The target is the DUF7691 domain-containing protein from Gimesia.

Target sequence: MSYSLVVYLVDQNQISRVVNSKDSDLFNELKEHFLDEHDEDEWEEEDFNVKTGLEHLVSGAPISEEDRHMVGYGLEYLCQFVGGETMDTDRFASVHYDFLEKVKYVLPLVNRGAPIPTISLGDDFPYIGYLTRDECKKLSVETEELEHPDQGILLAQNDFFKWVDAAASENKDLIGFYY

Starting minibinder sequence: GVSEEEAEEIVAYLKQTEKNKEKLAEIISEKKESGGPFTEEEEHKIFILKLQIKSKIEMIEEILEEIKKRNQ

All structures and binding outcomes here are computed predictions, with no affinity measurements behind them.

The first trial applies Phe47Val+Ile48Met to the starting design, and predicted affinity decreases sharply. In the starting design, binder Phe47 lies against target Tyr97, Leu100, Glu101, Leu107 and Val110, while its second-helix neighbour Ile48 meets target Tyr127 and Tyr178. Valine probably cannot fill the ring's space, but the variant has no reliable placement, and the two effects cannot be separated.

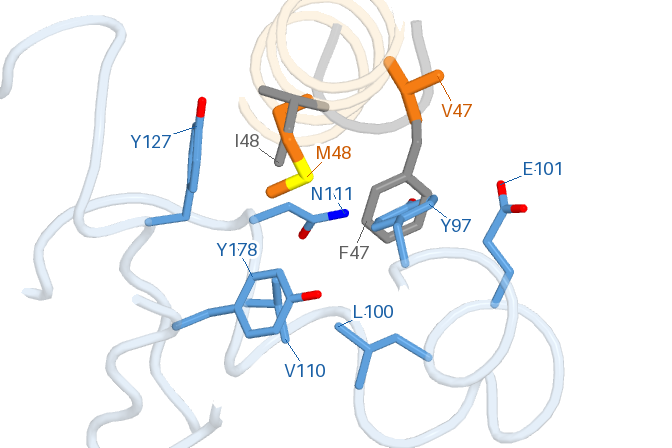
Phe47Val+Ile48Met near target Tyr97, Val110 and Tyr127, with old side chains gray, new ones orange and target residues blue. Dashes in these pictures mark polar contacts in a single prediction; the description keeps to bonds found in a majority of the models.

Glu40Asn+His44Lys+Lys45Arg+Phe47Asp gives a far poorer predicted binder, with no dependable binding mode. Binder His44 ordinarily nestles among target Tyr3, Tyr97, Phe125 and Tyr178, hydrogen bonding to the last. Putting charges at both 44 and 47 plausibly suits these aromatic and greasy surroundings badly.

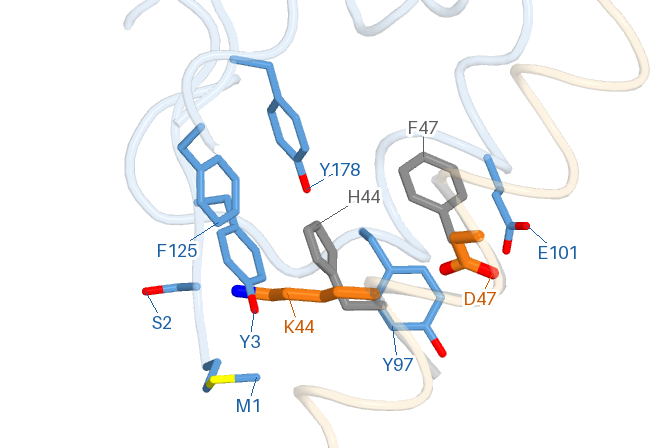
His44Lys and Phe47Asp, overlaid on the earlier pose, near target Tyr3, Tyr97 and Tyr178.

With Lys45Thr+Phe47Tyr, the modelled interface deteriorates severely. Binder Lys45 only grazes target Asp123 and Tyr127, so suspicion falls on position 47, where an added hydroxyl may lack room or a partner. The variant's position is too uncertain to confirm this.

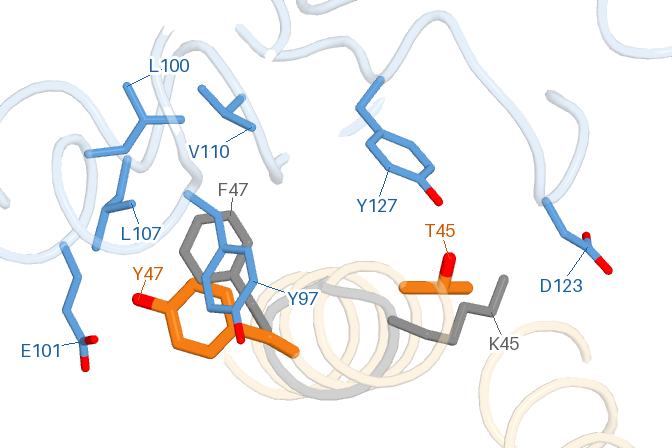
Lys45Thr+Phe47Tyr beside target Tyr97, Leu107 and Asp123.

Glu40Val+Glu41Leu+Glu43Tyr+His44Met is expected to hurt greatly. It removes the binder side chains that hydrogen bond to the target's Met1 backbone (Glu40), Tyr97 (Glu43) and Tyr178 (His44). No convincing complex emerges, suggesting that extra hydrophobic surface does not replace these polar contacts.

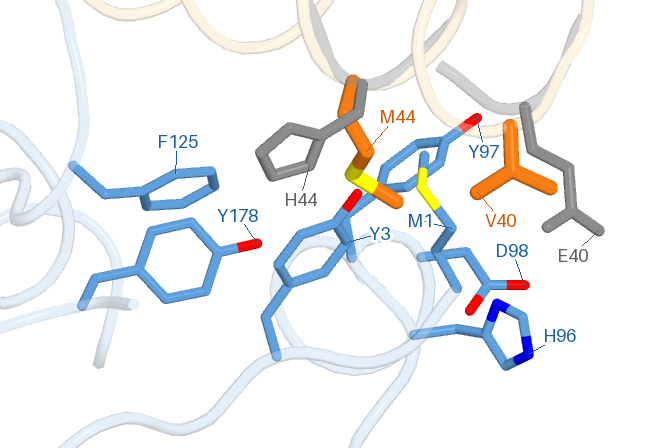
Glu40Val and His44Met, superposed on the earlier pose, near target Met1, Tyr97 and Tyr178.

The modelled interaction gets much weaker with Glu41Trp+Leu51Phe. Binder Glu41 hardly reaches target Met1, whereas Leu51 fits against target Leu107, Val110 and Asn111. A rigid ring at 51 could be too bulky, although the variant cannot be placed reliably and the tryptophan may also contribute.

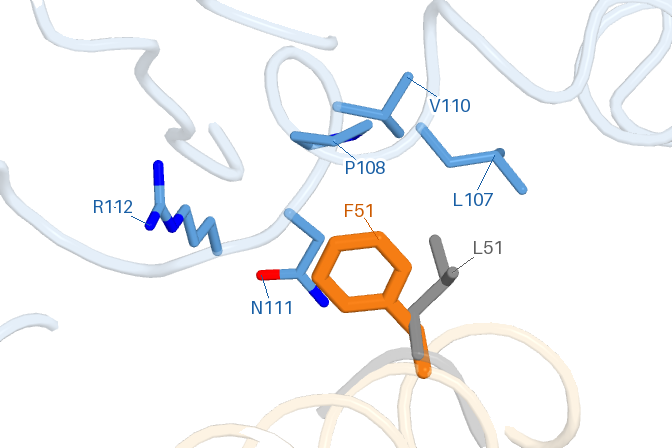
Leu51Phe, laid onto the earlier pose, beside target Leu107, Val110 and Asn111.

Glu43Gln+Lys45Gln+Phe47Met+Ile48Val causes a large decrease in predicted affinity and leaves the binding mode unresolved. Binder positions 47 and 48 stay hydrophobic, but one loses its flat ring and the other shrinks. Shape may therefore matter as well as greasiness against target Tyr97 and Tyr127.

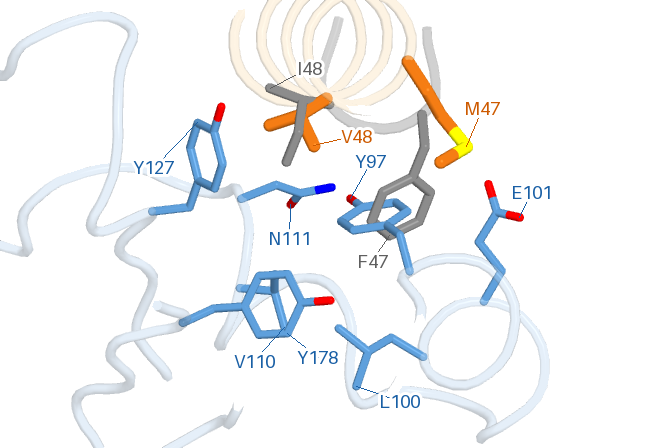
Phe47Met and Ile48Val near target Tyr97, Tyr127 and Tyr178.

With Ile48Met+Leu51Thr+Lys56Arg+Met59Leu, the modelled interface improves, and this variant becomes the current lead. Binder Met48 keeps isoleucine's contacts with target Tyr127 and Tyr178 and its backbone hydrogen bond to target Asn111, against which it now also rests. Thr51 trades leucine's nonpolar contacts for a hydrogen bond to that asparagine. Arg56 bonds to the backbone of target Arg112, which lysine only brushed, and Leu59 leans on Arg112, where methionine had no lasting contact.

The binder's first helix also gains contacts with target Pro117 and Thr118, while binder Glu43 loses its hold on target Tyr97 and binder Phe47 leaves target Val110. No single mutation can take the credit, but the tolerance of Met48 points to Phe47Val as the likelier problem in the first trial.

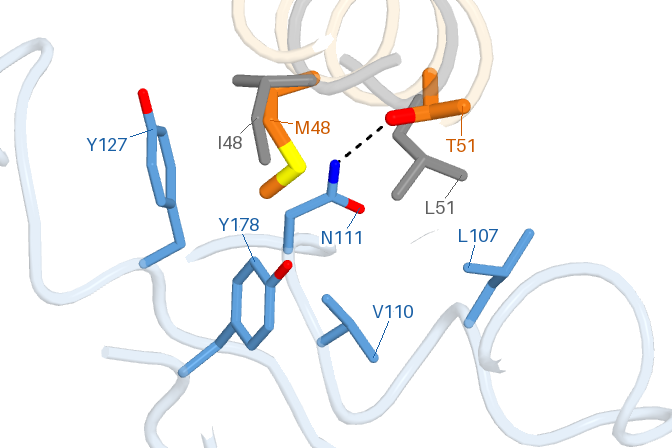
Ile48Met and Leu51Thr with target Asn111, Tyr127 and Tyr178.

Glu9Asp+Lys19Arg+Glu40Leu+Leu59Glu is a much poorer predicted binder than the current lead. Binder Asp9 still touches target Pro117, and Glu59 gains a salt bridge to target Arg112. However, Arg19 gives up lysine's salt bridge to target Glu65 for hydrogen bonds to target Ser120 and Leu121, while staying near the like-charged target Arg68. Leu40 loses a hydrogen bond to target His96. The new polar contacts apparently do not repay the losses.

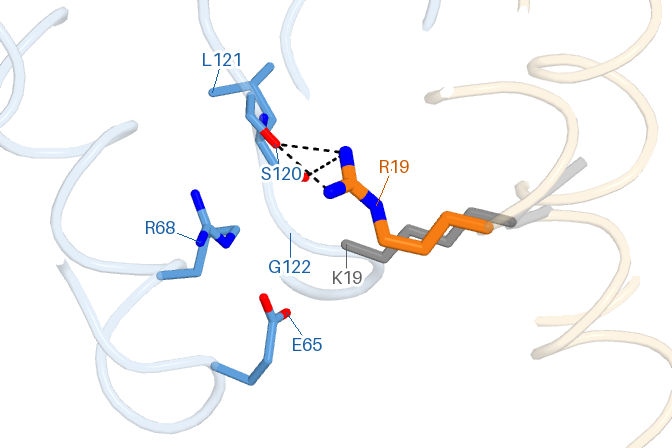
Lys19Arg among target Glu65, Arg68, Ser120 and Leu121.

Predicted affinity decreases steeply for Glu9Ile+Gln16Arg+Lys45Leu+Gln52Val, which finds no trustworthy position on the target. In the current lead, binder Gln16 and Lys45 hydrogen bond to the backbones of target Pro117 and Asp123, respectively. Leucine's side chain cannot make such a bond, and arginine may be too long to reproduce glutamine's.

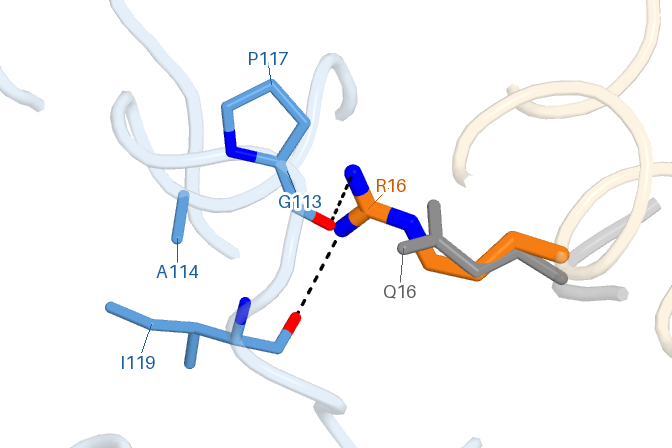
Gln16Arg near target Gly113, Pro117 and Ile119.

Glu40Asp+Glu41Asn+His44Lys+Arg56Asn makes the modelled interaction far weaker, and its geometry is uncertain. The shorter binder side chains at 40 and 56 may fall short of target His96 and the Arg112 backbone, and lysine at 44 again offers no ring to the target's aromatic cluster.

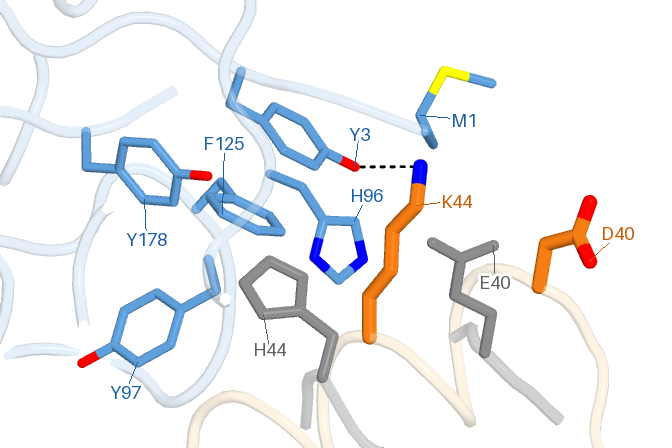
Glu40Asp and His44Lys near target His96, Tyr97 and Tyr178.

Lys23Arg+Gln52Glu is expected to hurt. Binder Arg23 preserves the salt bridge to target Asp123. Glu52 stays against target Asn111 but exchanges target Tyr127 for Arg112, without forming a salt bridge. Elsewhere, binder Lys19 loses target Glu65 and binder Ala12 loses target Thr118, which may outweigh the added contacts of binder Thr51 and Ser55.

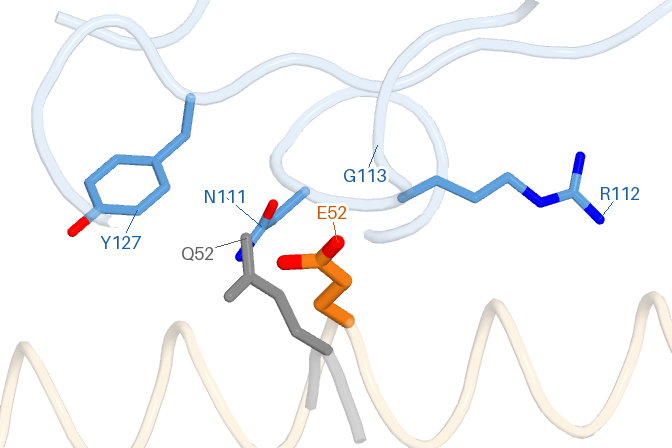
Gln52Glu with target Asn111, Arg112 and Tyr127.

Predicted affinity increases with Ile46Ala+Gln52Met, and both mutations join the current lead. Binder position 46 has no persistent target contact before or after. Met52 lies against target Asn111 and Tyr127 as glutamine did, and its nonpolar side chain plausibly suits the tyrosine ring better. Binder Arg56 adds a hydrogen bond to the target Asn111 backbone and settles against Arg112, while binder Met48 no longer rests on Asn111. An indirect contribution from Ala46 remains possible.

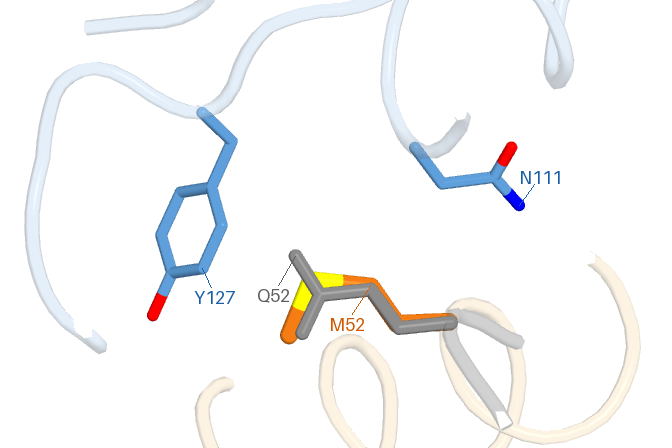
Gln52Met against target Asn111 and Tyr127.

Under Ala12Asn+Lys19Tyr+His44Ser+Lys45Asn, the modelled interface deteriorates drastically, leaving no credible arrangement. Serine probably leaves a gap where binder His44 met the target's aromatic cluster, and tyrosine cannot reproduce the salt bridge from binder Lys19 to target Glu65. Asparagine may also crowd the spot where binder Ala12 meets target Pro117 and Thr118.

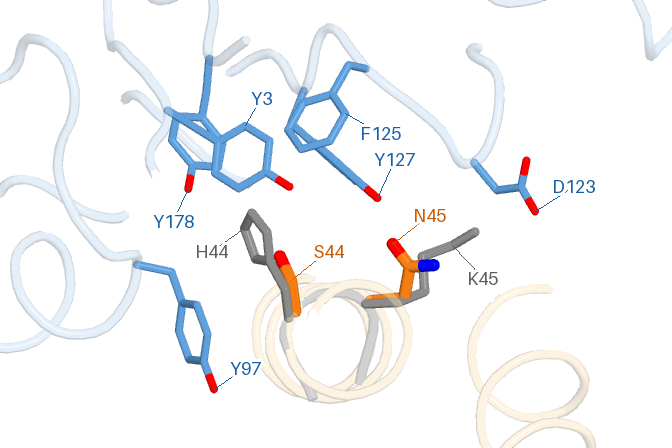
His44Ser and Lys45Asn, overlaid on the earlier pose, near target Asp123, Phe125 and Tyr178.

Ala12Gln+Lys23Ile+Glu41Leu+Phe47Leu yields a far poorer predicted binder that cannot be positioned with confidence. Isoleucine removes the charge that pairs binder Lys23 with target Asp123, and leucine at 47 presents no aromatic face to target Tyr97. Either could matter, as could enlarging binder Ala12.

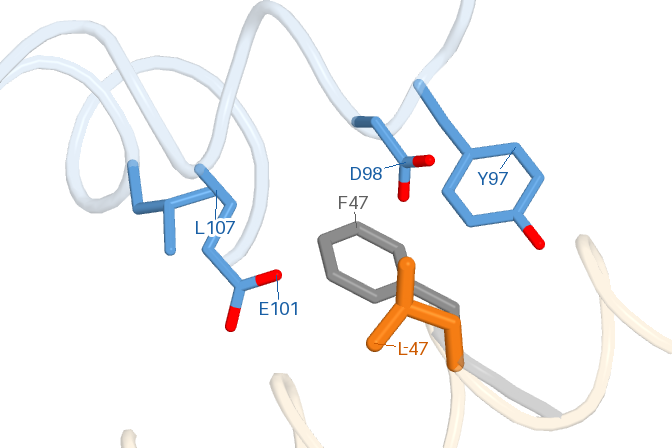
Phe47Leu, superposed on the earlier pose, near target Tyr97, Glu101 and Leu107.

The modelled interaction gets weaker with Glu22Lys+Ser55Ala. Binder position 22 stays clear of the target, while Ala55 sits against target Arg112, which serine only skimmed. Binder Met48 regains contacts with target Asn111, but binder Arg56 loses its bond to the Asn111 backbone and its snug fit against Arg112. That exchange may be unfavorable, though the charge reversal at 22 could also play a part.

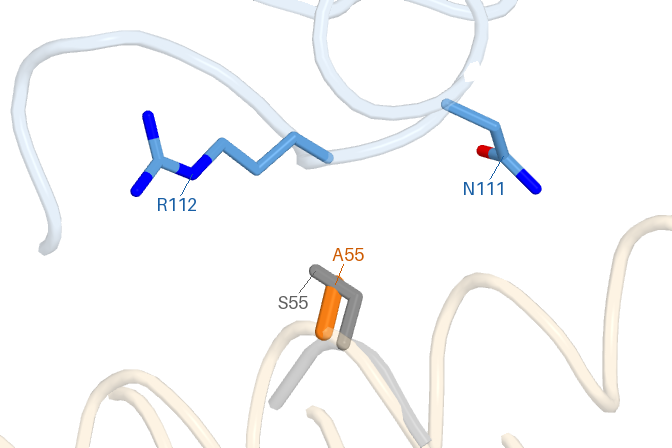
Ser55Ala beside target Asn111 and Arg112.

Lys19Arg+Ser55Ala is expected to hurt a great deal. Binder Ala55 again meets target Arg112, but Arg19 holds no lasting contact, forfeiting lysine's links to target Glu65 and the Leu121 backbone. Binder Met52 also shifts from target Tyr127 to Arg112. Since the preceding trial shares Ser55Ala and suffers less, Lys19Arg probably accounts for the extra damage, consistent with its earlier loss of the Glu65 salt bridge.

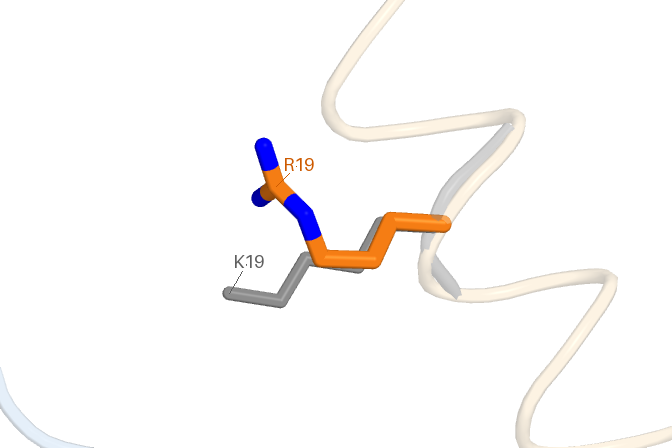
Lys19Arg, with the old binder laid onto the new pose and no target residue close enough to draw.

With Glu43Met+Phe47Lys, predicted affinity decreases greatly. Binder position 43 loses its faint contact with target Tyr97. Lys47 still touches that tyrosine and forms salt bridges with target Asp98 and Glu101, but abandons target Leu107. Binder His44 loses both target Tyr97 and its hydrogen bond to target Tyr178, and binder Glu40 loses target His96. The new charge pairs seem to come at the cost of the surrounding fit.

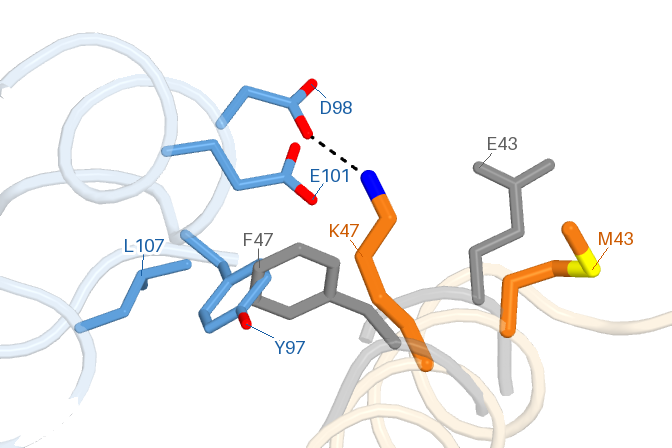
Glu43Met+Phe47Lys near target Tyr97, Asp98, Glu101 and Leu107.

The best design overall carries Ile46Ala+Ile48Met+Leu51Thr+Gln52Met+Lys56Arg+Met59Leu. It is a far better predicted binder than the starting design, and its interface is modelled with confidence.

Final sequence: GVSEEEAEEIVAYLKQTEKNKEKLAEIISEKKESGGPFTEEEEHKAFMLKTMIKSRIELIEEILEEIKKRNQ

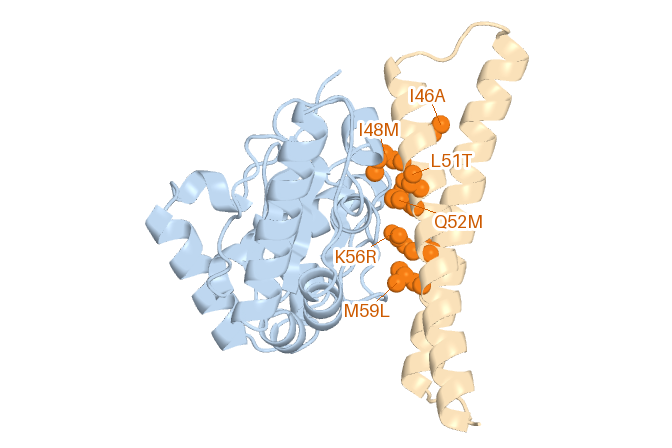
The final complex, with the target pale blue, the binder pale orange and side chains that differ from the start as orange spheres.

For this target, the predictions favor a core on the binder's second helix: histidine at 44, hydrogen bonding to target Tyr178 within the aromatic cluster, and phenylalanine at 47, against target Tyr97, Glu101 and Leu107. Every variant replacing either fares far worse in the models, although always alongside other mutations. Flexible, nonpolar methionines at 48 and 52 suit the surface around target Tyr127. Threonine at 51, arginine at 56 and leucine at 59, favored as a group, engage target Asn111 and Arg112.

Around this core, the models favor a small residue at binder position 12 and glutamine at 16 near target Pro117, lysine at 19 for target Glu65, lysines at 23 and 45 for target Asp123, and glutamate at 40 for target His96. They argue against arginine at 19, glutamate at 52, a bulky ring at 51, and new salt bridges that displace the existing fit, particularly at 47.